A nanobody against a Roseobacteraceae sterol carrier protein

The target is a sterol carrier protein from Roseobacteraceae, or one domain of it: MTKPTLEEMTAEMRKRVGEDSGFGHTVKFNFGDDGVIFIDAKNVPHVVSNEDNDAETIVNIKFGDFCKISDGSKDPTEAFMAGRMTIDGNVDAGWKLGSIIGPDRA

The starting binder is a nanobody: EVQLQASGGGFVQPGGSLRLSCAASGATFRIVASGWFRQAPGKEREFVSAIIKLSYITHYYADSVKGRFTISRDNSKNTVYLQMNSLRAEDTATYYCAWVIYDPDGKLLKYWGQGTQVTVSS

The two are predicted to dock like this:
Amino acid sequence: MTKPTLEEMTAEMRKRVGEDSGFGHTVKFNFGDDGVIFIDAKNVPHVVSNEDNDAETIVNIKFGDFCKISDGSKDPTEAFMAGRMTIDGNVDAGWKLGSIIGPDRA
Amino acid sequence: EVQLQASGGGFVQPGGSLRLSCAASGATFRIVASGWFRQAPGKEREFVSAIIKLSYITHYYADSVKGRFTISRDNSKNTVYLQMNSLRAEDTATYYCAWVIYDPDGKLLKYWGQGTQVTVSS
């Protein structure tokens, strides 16, 4: 399967997050030079965009690793323990977001 | 400074069991994760198991070890354990413990222990 673009992955995250997940936080995935995915799940309807806004929580990870975690081929726990994924700010919120946007989540 | 001491490795026959320990010593810190990786000669280091301690405690296992390995933690001793049952030749590796510690500002600090050798003879 071809690697998704940032735009394609952003559309997928918008689909998984939905309009009202109950999450209650803002999170930004920071891919460095590859851009960002910003999620405002504090307000309803939720917003998912590529704008580099401030967020309560920042998850730092390479875009390629994010995509592999998103499709289930890489374990986010492994990335976190290895230091390839870090969470700045509200660590609990950043971790909980994985249950909302993960490949096997409702 | 946090230091990790891993122990419990050894030589075991296929089907046997070993229990690895990894004790942390040093400054007071908030521990958010403890776990194990392993590396066989000529292979990339691979994830084995972890305990994530955030809002609640969750246990994680690599598919290759599910049902055979059990991770646990003794908070009073700052020690994480890996119980390895039904060992196979492919479990032969150097096992490394890792701890993830966050300071109050959310800065990630990661520590690796020295490896402990597990050899499963066929």

The site comprises the target's helical residues T77, E78, F80, M81, A82, V91, D92, W95 and K96, strand residues T86 to D88, and loop residues D75, G83 and G89. Numbering is sequential along each chain, not an antibody scheme, and "position" always refers to the binder. Structures and outcomes are computed, not measured, and each effect comes from comparing predicted interfaces. Every trial modifies the current lead, initially the starting nanobody.

Trial 1 makes S to P at position 34, A to Y at position 50 and L to I at position 54. S34 grazes the target's M81, A50 rests against it, and L54 meets target V91 and W95. Modelled with the target, the variant is seemingly a far weaker binder. It has no reliable placement, but tyrosine may crowd M81.

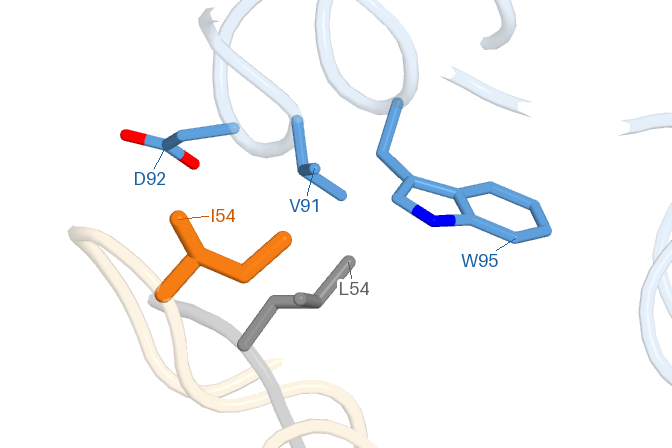
L to I at position 54 near V91, D92 and W95, with the old side chain gray, the new orange and target residues blue. These views use one predicted model apiece and draw its polar contacts as dashes; the discussion ignores those that don't recur across predictions.

For trial 2, consider V to S at position 32, L to W at position 54 and A to L at position 98. The old residues touch target F80, the V91/W95 pair and, faintly, M81, respectively. The set tends to worsen predicted binding. The geometry is uncertain, though serine plausibly covers F80 less well than valine.

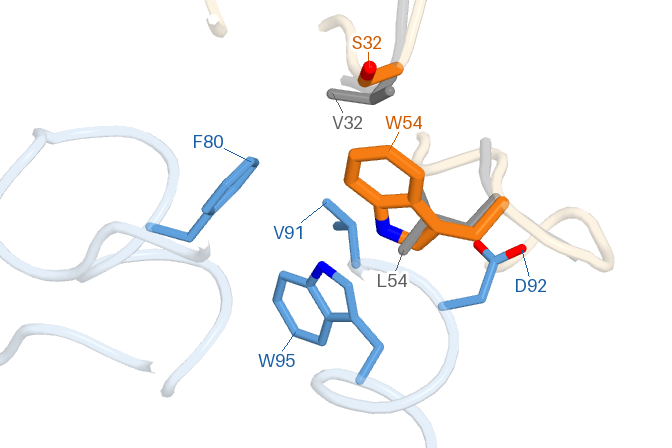
L to W at position 54 and V to S at position 32, with target F80, V91, D92 and W95.

Trial 3 combines L to I at position 54, S to E at position 55 and K to I at position 110. Beside L54, S55 hydrogen-bonds to target D92, while K110 bonds to the target backbone at M81 and A82. Upon substitution, the complex is predicted to form less readily. No dependable arrangement emerges; glutamate might repel D92, and isoleucine cannot supply lysine's side-chain hydrogen bonds.

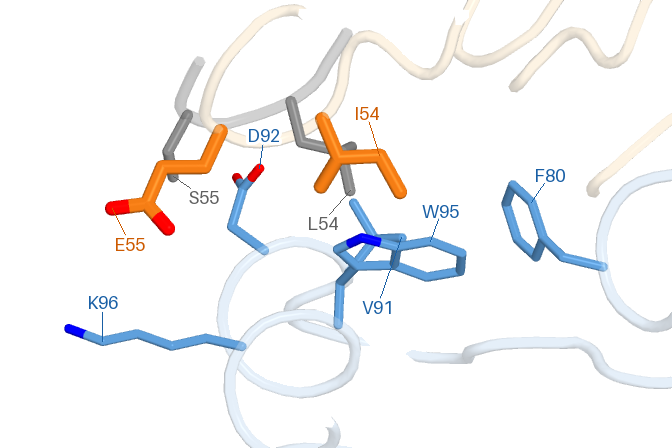
L to I at position 54 and S to E at position 55, with target F80, V91, D92, W95 and K96.

Trial 4 joins L to I at position 54 with V to F at position 100 and L to Y at position 108. In CDR3, V100 lies against target F80 and M81, and L108 has no lasting contact. Applied to the current lead, these changes disfavor modelled binding. The pose is unresolved, but phenylalanine may overfill valine's space.

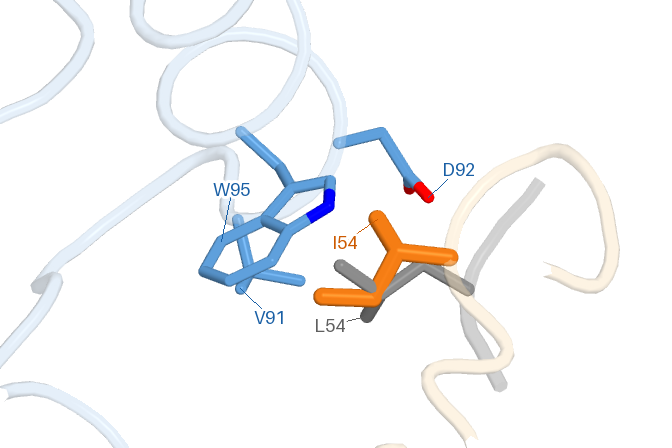
L to I at position 54, with target V91, D92 and W95.

Trial 5 makes A to V at position 50, against target M81, and L to P at position 54, against target V91 and W95. Afterwards, the binder is expected to show a large loss in affinity. With no trustworthy pose, crowding at M81 and distortion of CDR2 by proline both remain possible.

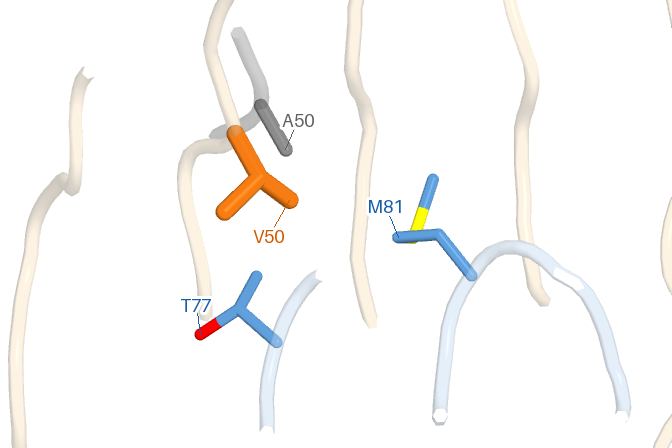
A to V at position 50, with target T77 and M81.

Trial 6 makes L to F at position 54, A to R at position 98 and D to S at position 105. L54 touches target V91 and W95, A98 skims M81, and D105 has no steady partner. In summary, the predicted change is neutral, and the lead stays. F54 additionally reaches target F80 and D92, and R98 hydrogen-bonds to the M81 backbone. The binder's V100 and K110 lose their hold on M81, so gains and losses may cancel.

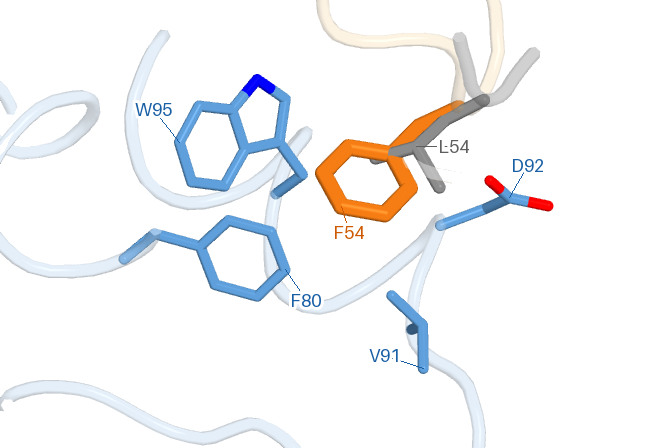
L to F at position 54, with target F80, V91, D92 and W95.

Trial 7 makes R to K at position 30, L to E at position 54 and Y to S at position 102. R30 forms a salt bridge with target D92, while L54 and Y102 both cover V91. The modelled variant appears to be a weaker binder. Its placement is doubtful, but the changes plausibly strip nonpolar cover from V91 and bring like charge near D92.

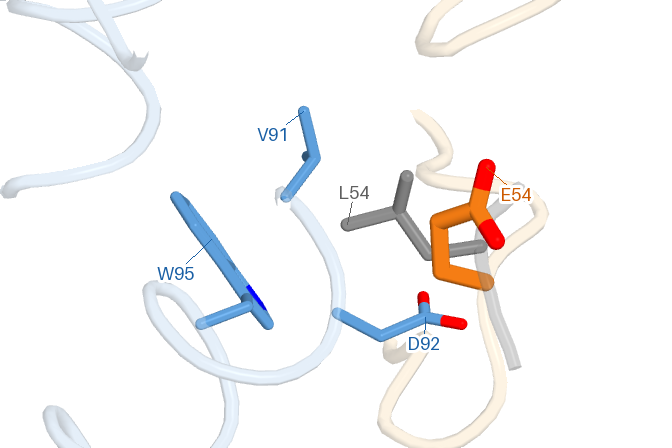
L to E at position 54, with target V91, D92 and W95.

Next, in trial 8, consider G to N at position 35, Y to W at position 102 and L to Y at position 108. G35 brushes target M81, Y102 touches V91, and L108 is unengaged. Together they greatly worsen predicted binding. No credible pose results; each residue grows, so crowding is a possible cause.

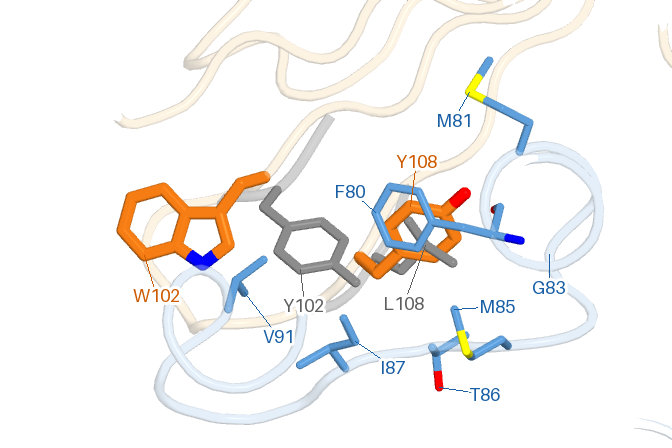
L to Y at position 108 and Y to W at position 102, laid onto the lead's pose near target F80, M81, I87 and V91.

Trial 9 makes S to N at position 55, which hydrogen-bonds to target D92, and A to S at position 98, at the edge of M81. The complex is predicted to form about as readily, and the lead stays. N55 touches D92 and bonds to its backbone, while S98 remains marginal. Both seem to preserve the old roles.

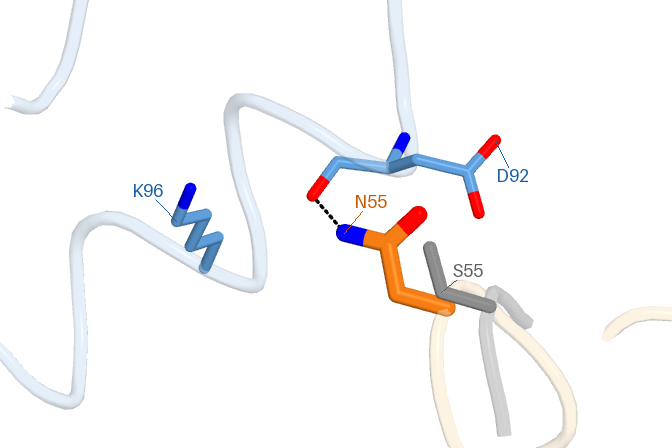
S to N at position 55, with target D92 and K96.

Trial 10 makes A to Y at position 33, I to Q at position 52 and K to F at position 110. A33 touches target M81, I52 spans T77, F80 and W95, and K110 bonds to the M81 and A82 backbone. Applied to the lead, the set strongly disfavors computed binding. The geometry is unreliable, but tyrosine may obstruct M81, and glutamine's amide probably suits the aromatic patch poorly.

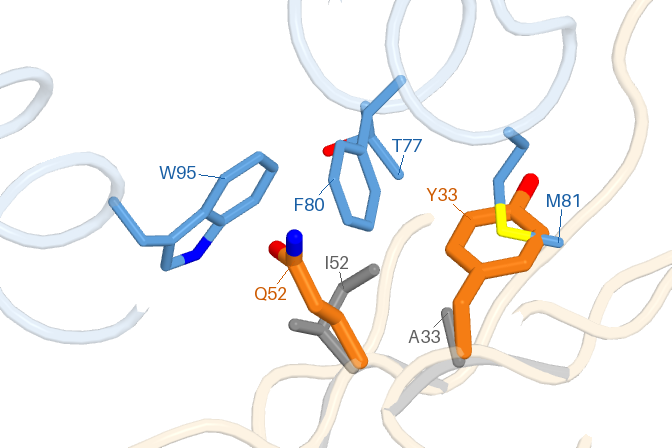
I to Q at position 52 and A to Y at position 33, laid onto the lead's pose near target T77, F80, M81 and W95.

Trial 11 makes S to L at position 34, A to I at position 50 and L to Y at position 54. The first two sites border target M81, and the third meets V91 and W95. After these substitutions, expected affinity falls sharply, and the binder finds no settled position. Every enlargement of A50 has accompanied a large predicted loss, suggesting little room there, although none is tested alone.

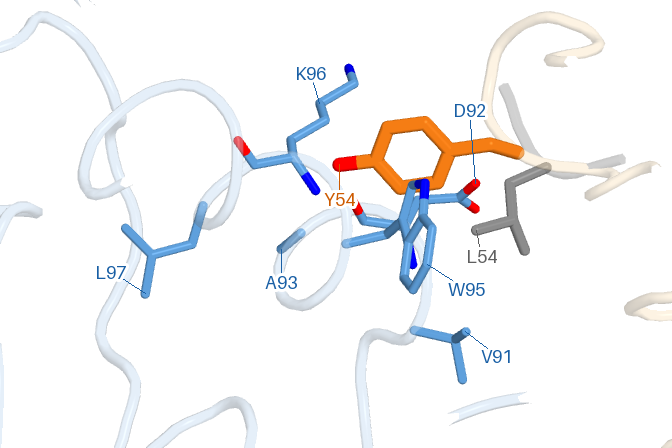
L to Y at position 54, laid onto the lead's pose near target V91, D92, W95 and K96.

Trial 12 makes A to G at position 33, which rests on target M81, and L to T at position 108, which lacks steady contact. The predicted result is an improvement, and both substitutions enter the lead. G33 now only grazes M81. T108 touches target F80, I87 and V91, hydrogen-bonds to the I87 backbone, and bonds to D88 through its own backbone. The binder's Y102 and G106 engage target G89, and K107 meets D88, although K110 loses its bond to M81. CDR3 seems to settle along the target's strand, helped by threonine's hydroxyl, the room left by glycine, or both.

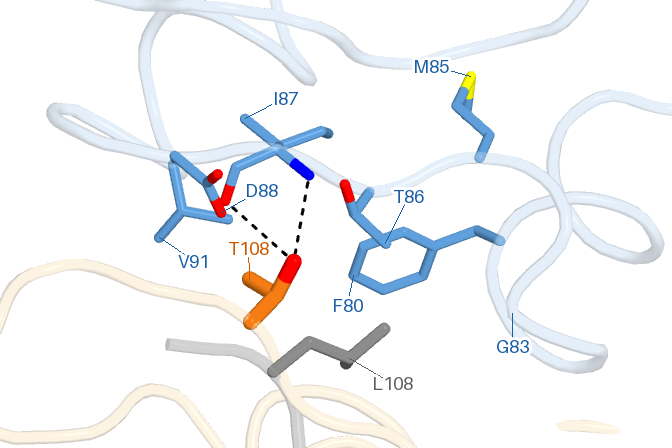
L to T at position 108, with target F80, T86, I87, D88 and V91.

Trial 13 makes L to I at position 54, T to E at position 58 and Y to Q at position 102. L54 now touches target V91, D92 and W95, T58 is free, and Y102 contacts G89 and V91. The modelled variant is seemingly a stronger binder and becomes the lead. I54 keeps leucine's partners, E58 gains a hydrogen bond to W95, and Q102 retains V91 and a bond to the G89 backbone. T108 loses F80 and V91. The new bond may help, but no substitution is isolated. I54 also appears in earlier predicted losses, so its companions or background evidently matter.

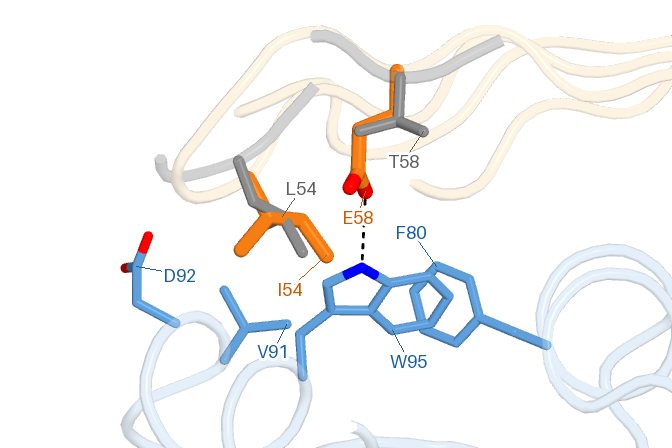
L to I at position 54 and T to E at position 58, with target F80, V91, D92 and W95.

In trial 14, consider G to S at position 33, just within reach of target M81, and I to Y at position 54, against V91, D92 and W95. The pair makes predicted binding much worse. S33 presses on M81 and Y54 leaves V91. The binder's I52 loses target F80, and S55 loses its bonds to D92, suggesting that added bulk displaces CDR2.

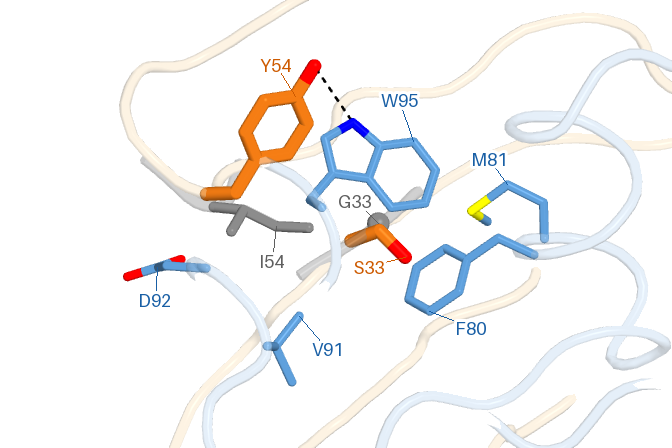
I to Y at position 54 and G to S at position 33, with target F80, M81, V91, D92 and W95.

Trial 15 makes I to V at position 52 and I to Q at position 54. I52 spans target T77, F80, M81 and W95, and I54 covers V91, D92 and W95. Upon these changes, the modelled complex forms less readily. V52 keeps only F80 and W95, Q54 keeps only W95, and the binder's E58 loses its hydrogen bond. A shorter side chain and a polar one probably leave this patch underfilled.

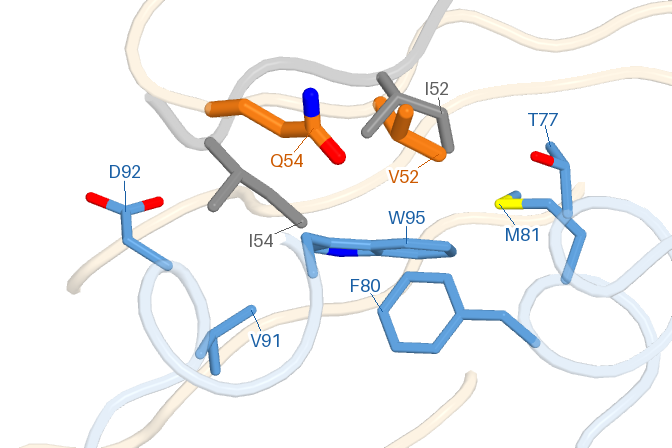
I to V at position 52 and I to Q at position 54, with target T77, F80, M81, V91, D92 and W95.

Trial 16 makes S to V at position 55, Y to E at position 56 and K to P at position 110. S55 hydrogen-bonds to target D92, Y56 has no stable partner, and K110 lies along M81, A82 and G83. Applied to the lead, the set favors predicted binding and is carried forward. V55 trades hydrogen bonds for close contact with D92 and K96, and I54 reaches target F80. E56 stays free, and P110 touches only G83. Tighter CDR2 packing or a stiffer CDR3 could contribute, but the contacts do not decide.

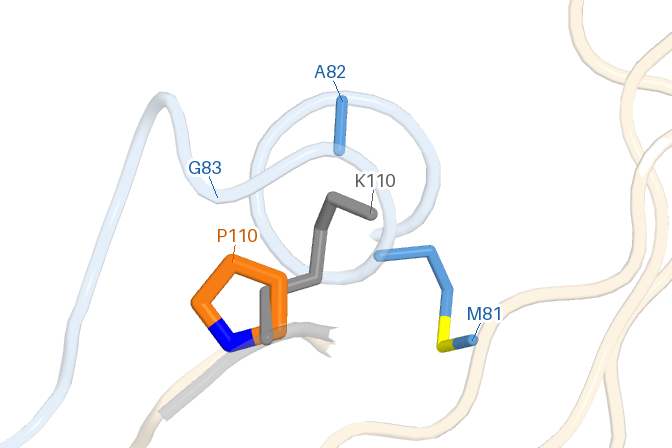
K to P at position 110, with target M81, A82 and G83.

Trial 17 makes I to L at position 54, E to T at position 58 and K to R at position 107. I54 touches target F80, V91, D92 and W95, E58 bonds to W95, and K107 forms a salt bridge with D88. Afterwards, expected affinity is on a par with the lead, which stays. L54 loses F80, T58 disengages, and R107 touches D88 without the bridge. In possible compensation, the V55 backbone bonds to D92 and the binder's Y60 meets W95. The E58 bond thus seems dispensable.

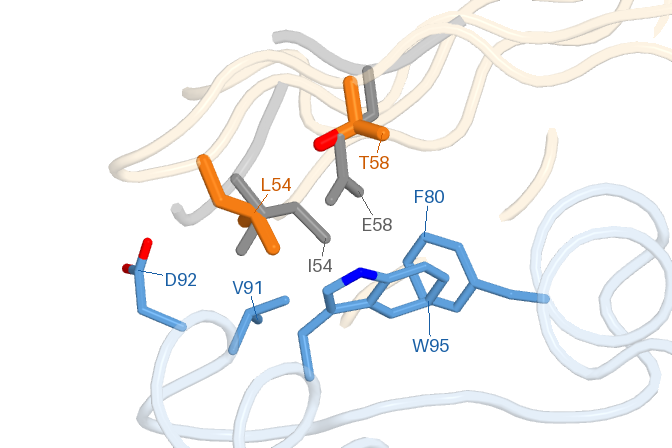
I to L at position 54 and E to T at position 58, with target F80, V91, D92 and W95.

Trial 18 makes V to A at position 32, I to V at position 54 and G to D at position 106. V32 and I54 both touch target F80, and G106 shares a backbone hydrogen bond with G89. The predicted result is a setback. A32 still meets F80 and D106 keeps its bond, but V54 no longer reaches F80. The binder's V55 loses target K96, and E58 loses W95. Smaller side chains probably loosen the fit.

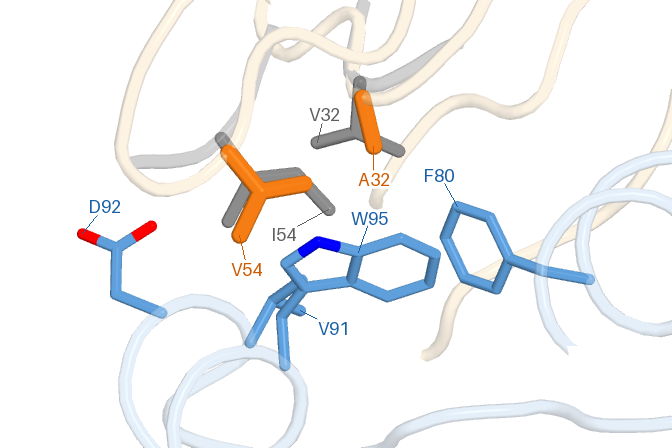
I to V at position 54 and V to A at position 32, with target F80, V91, D92 and W95.

The best design comes from trial 16 and carries G33, I54, V55, E56, E58, Q102, T108 and P110. It has a confidently modelled interface and is predicted to bind far better than the start: EVQLQASGGGFVQPGGSLRLSCAASGATFRIVGSGWFRQAPGKEREFVSAIIKIVEIEHYYADSVKGRFTISRDNSKNTVYLQMNSLRAEDTATYYCAWVIQDPDGKTLPYWGQGTQVTVSS

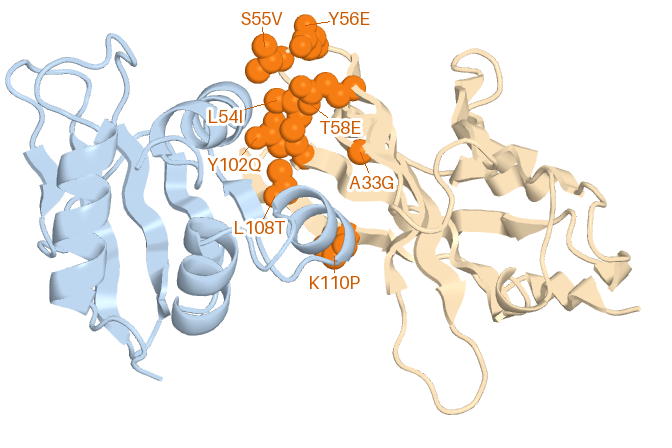
The final complex, with the target pale blue, the binder pale orange and side chains that differ from the start as orange spheres.

The predictions favor nonpolar cover over the target's F80, M81, V91 and W95, supplied by the binder's V32, I52, V100 and isoleucine or leucine at position 54. Around target M81 they favor small residues, G33 and A50, with framework F37 alongside. Target D92 pairs with the binder's R30, while position 55 accommodates serine, asparagine or valine. Along target I87 to G89, the models favor hydrogen bonds from Q102, G106 and T108, with K107 facing D88.

Since substitutions always come in groups, the warnings are inferences. The predictions disfavor added bulk at positions 33 and 50, tyrosine at 108, smaller or polar residues at 32, 52 and 54, and acidic residues at 54 or 55, next to target D92.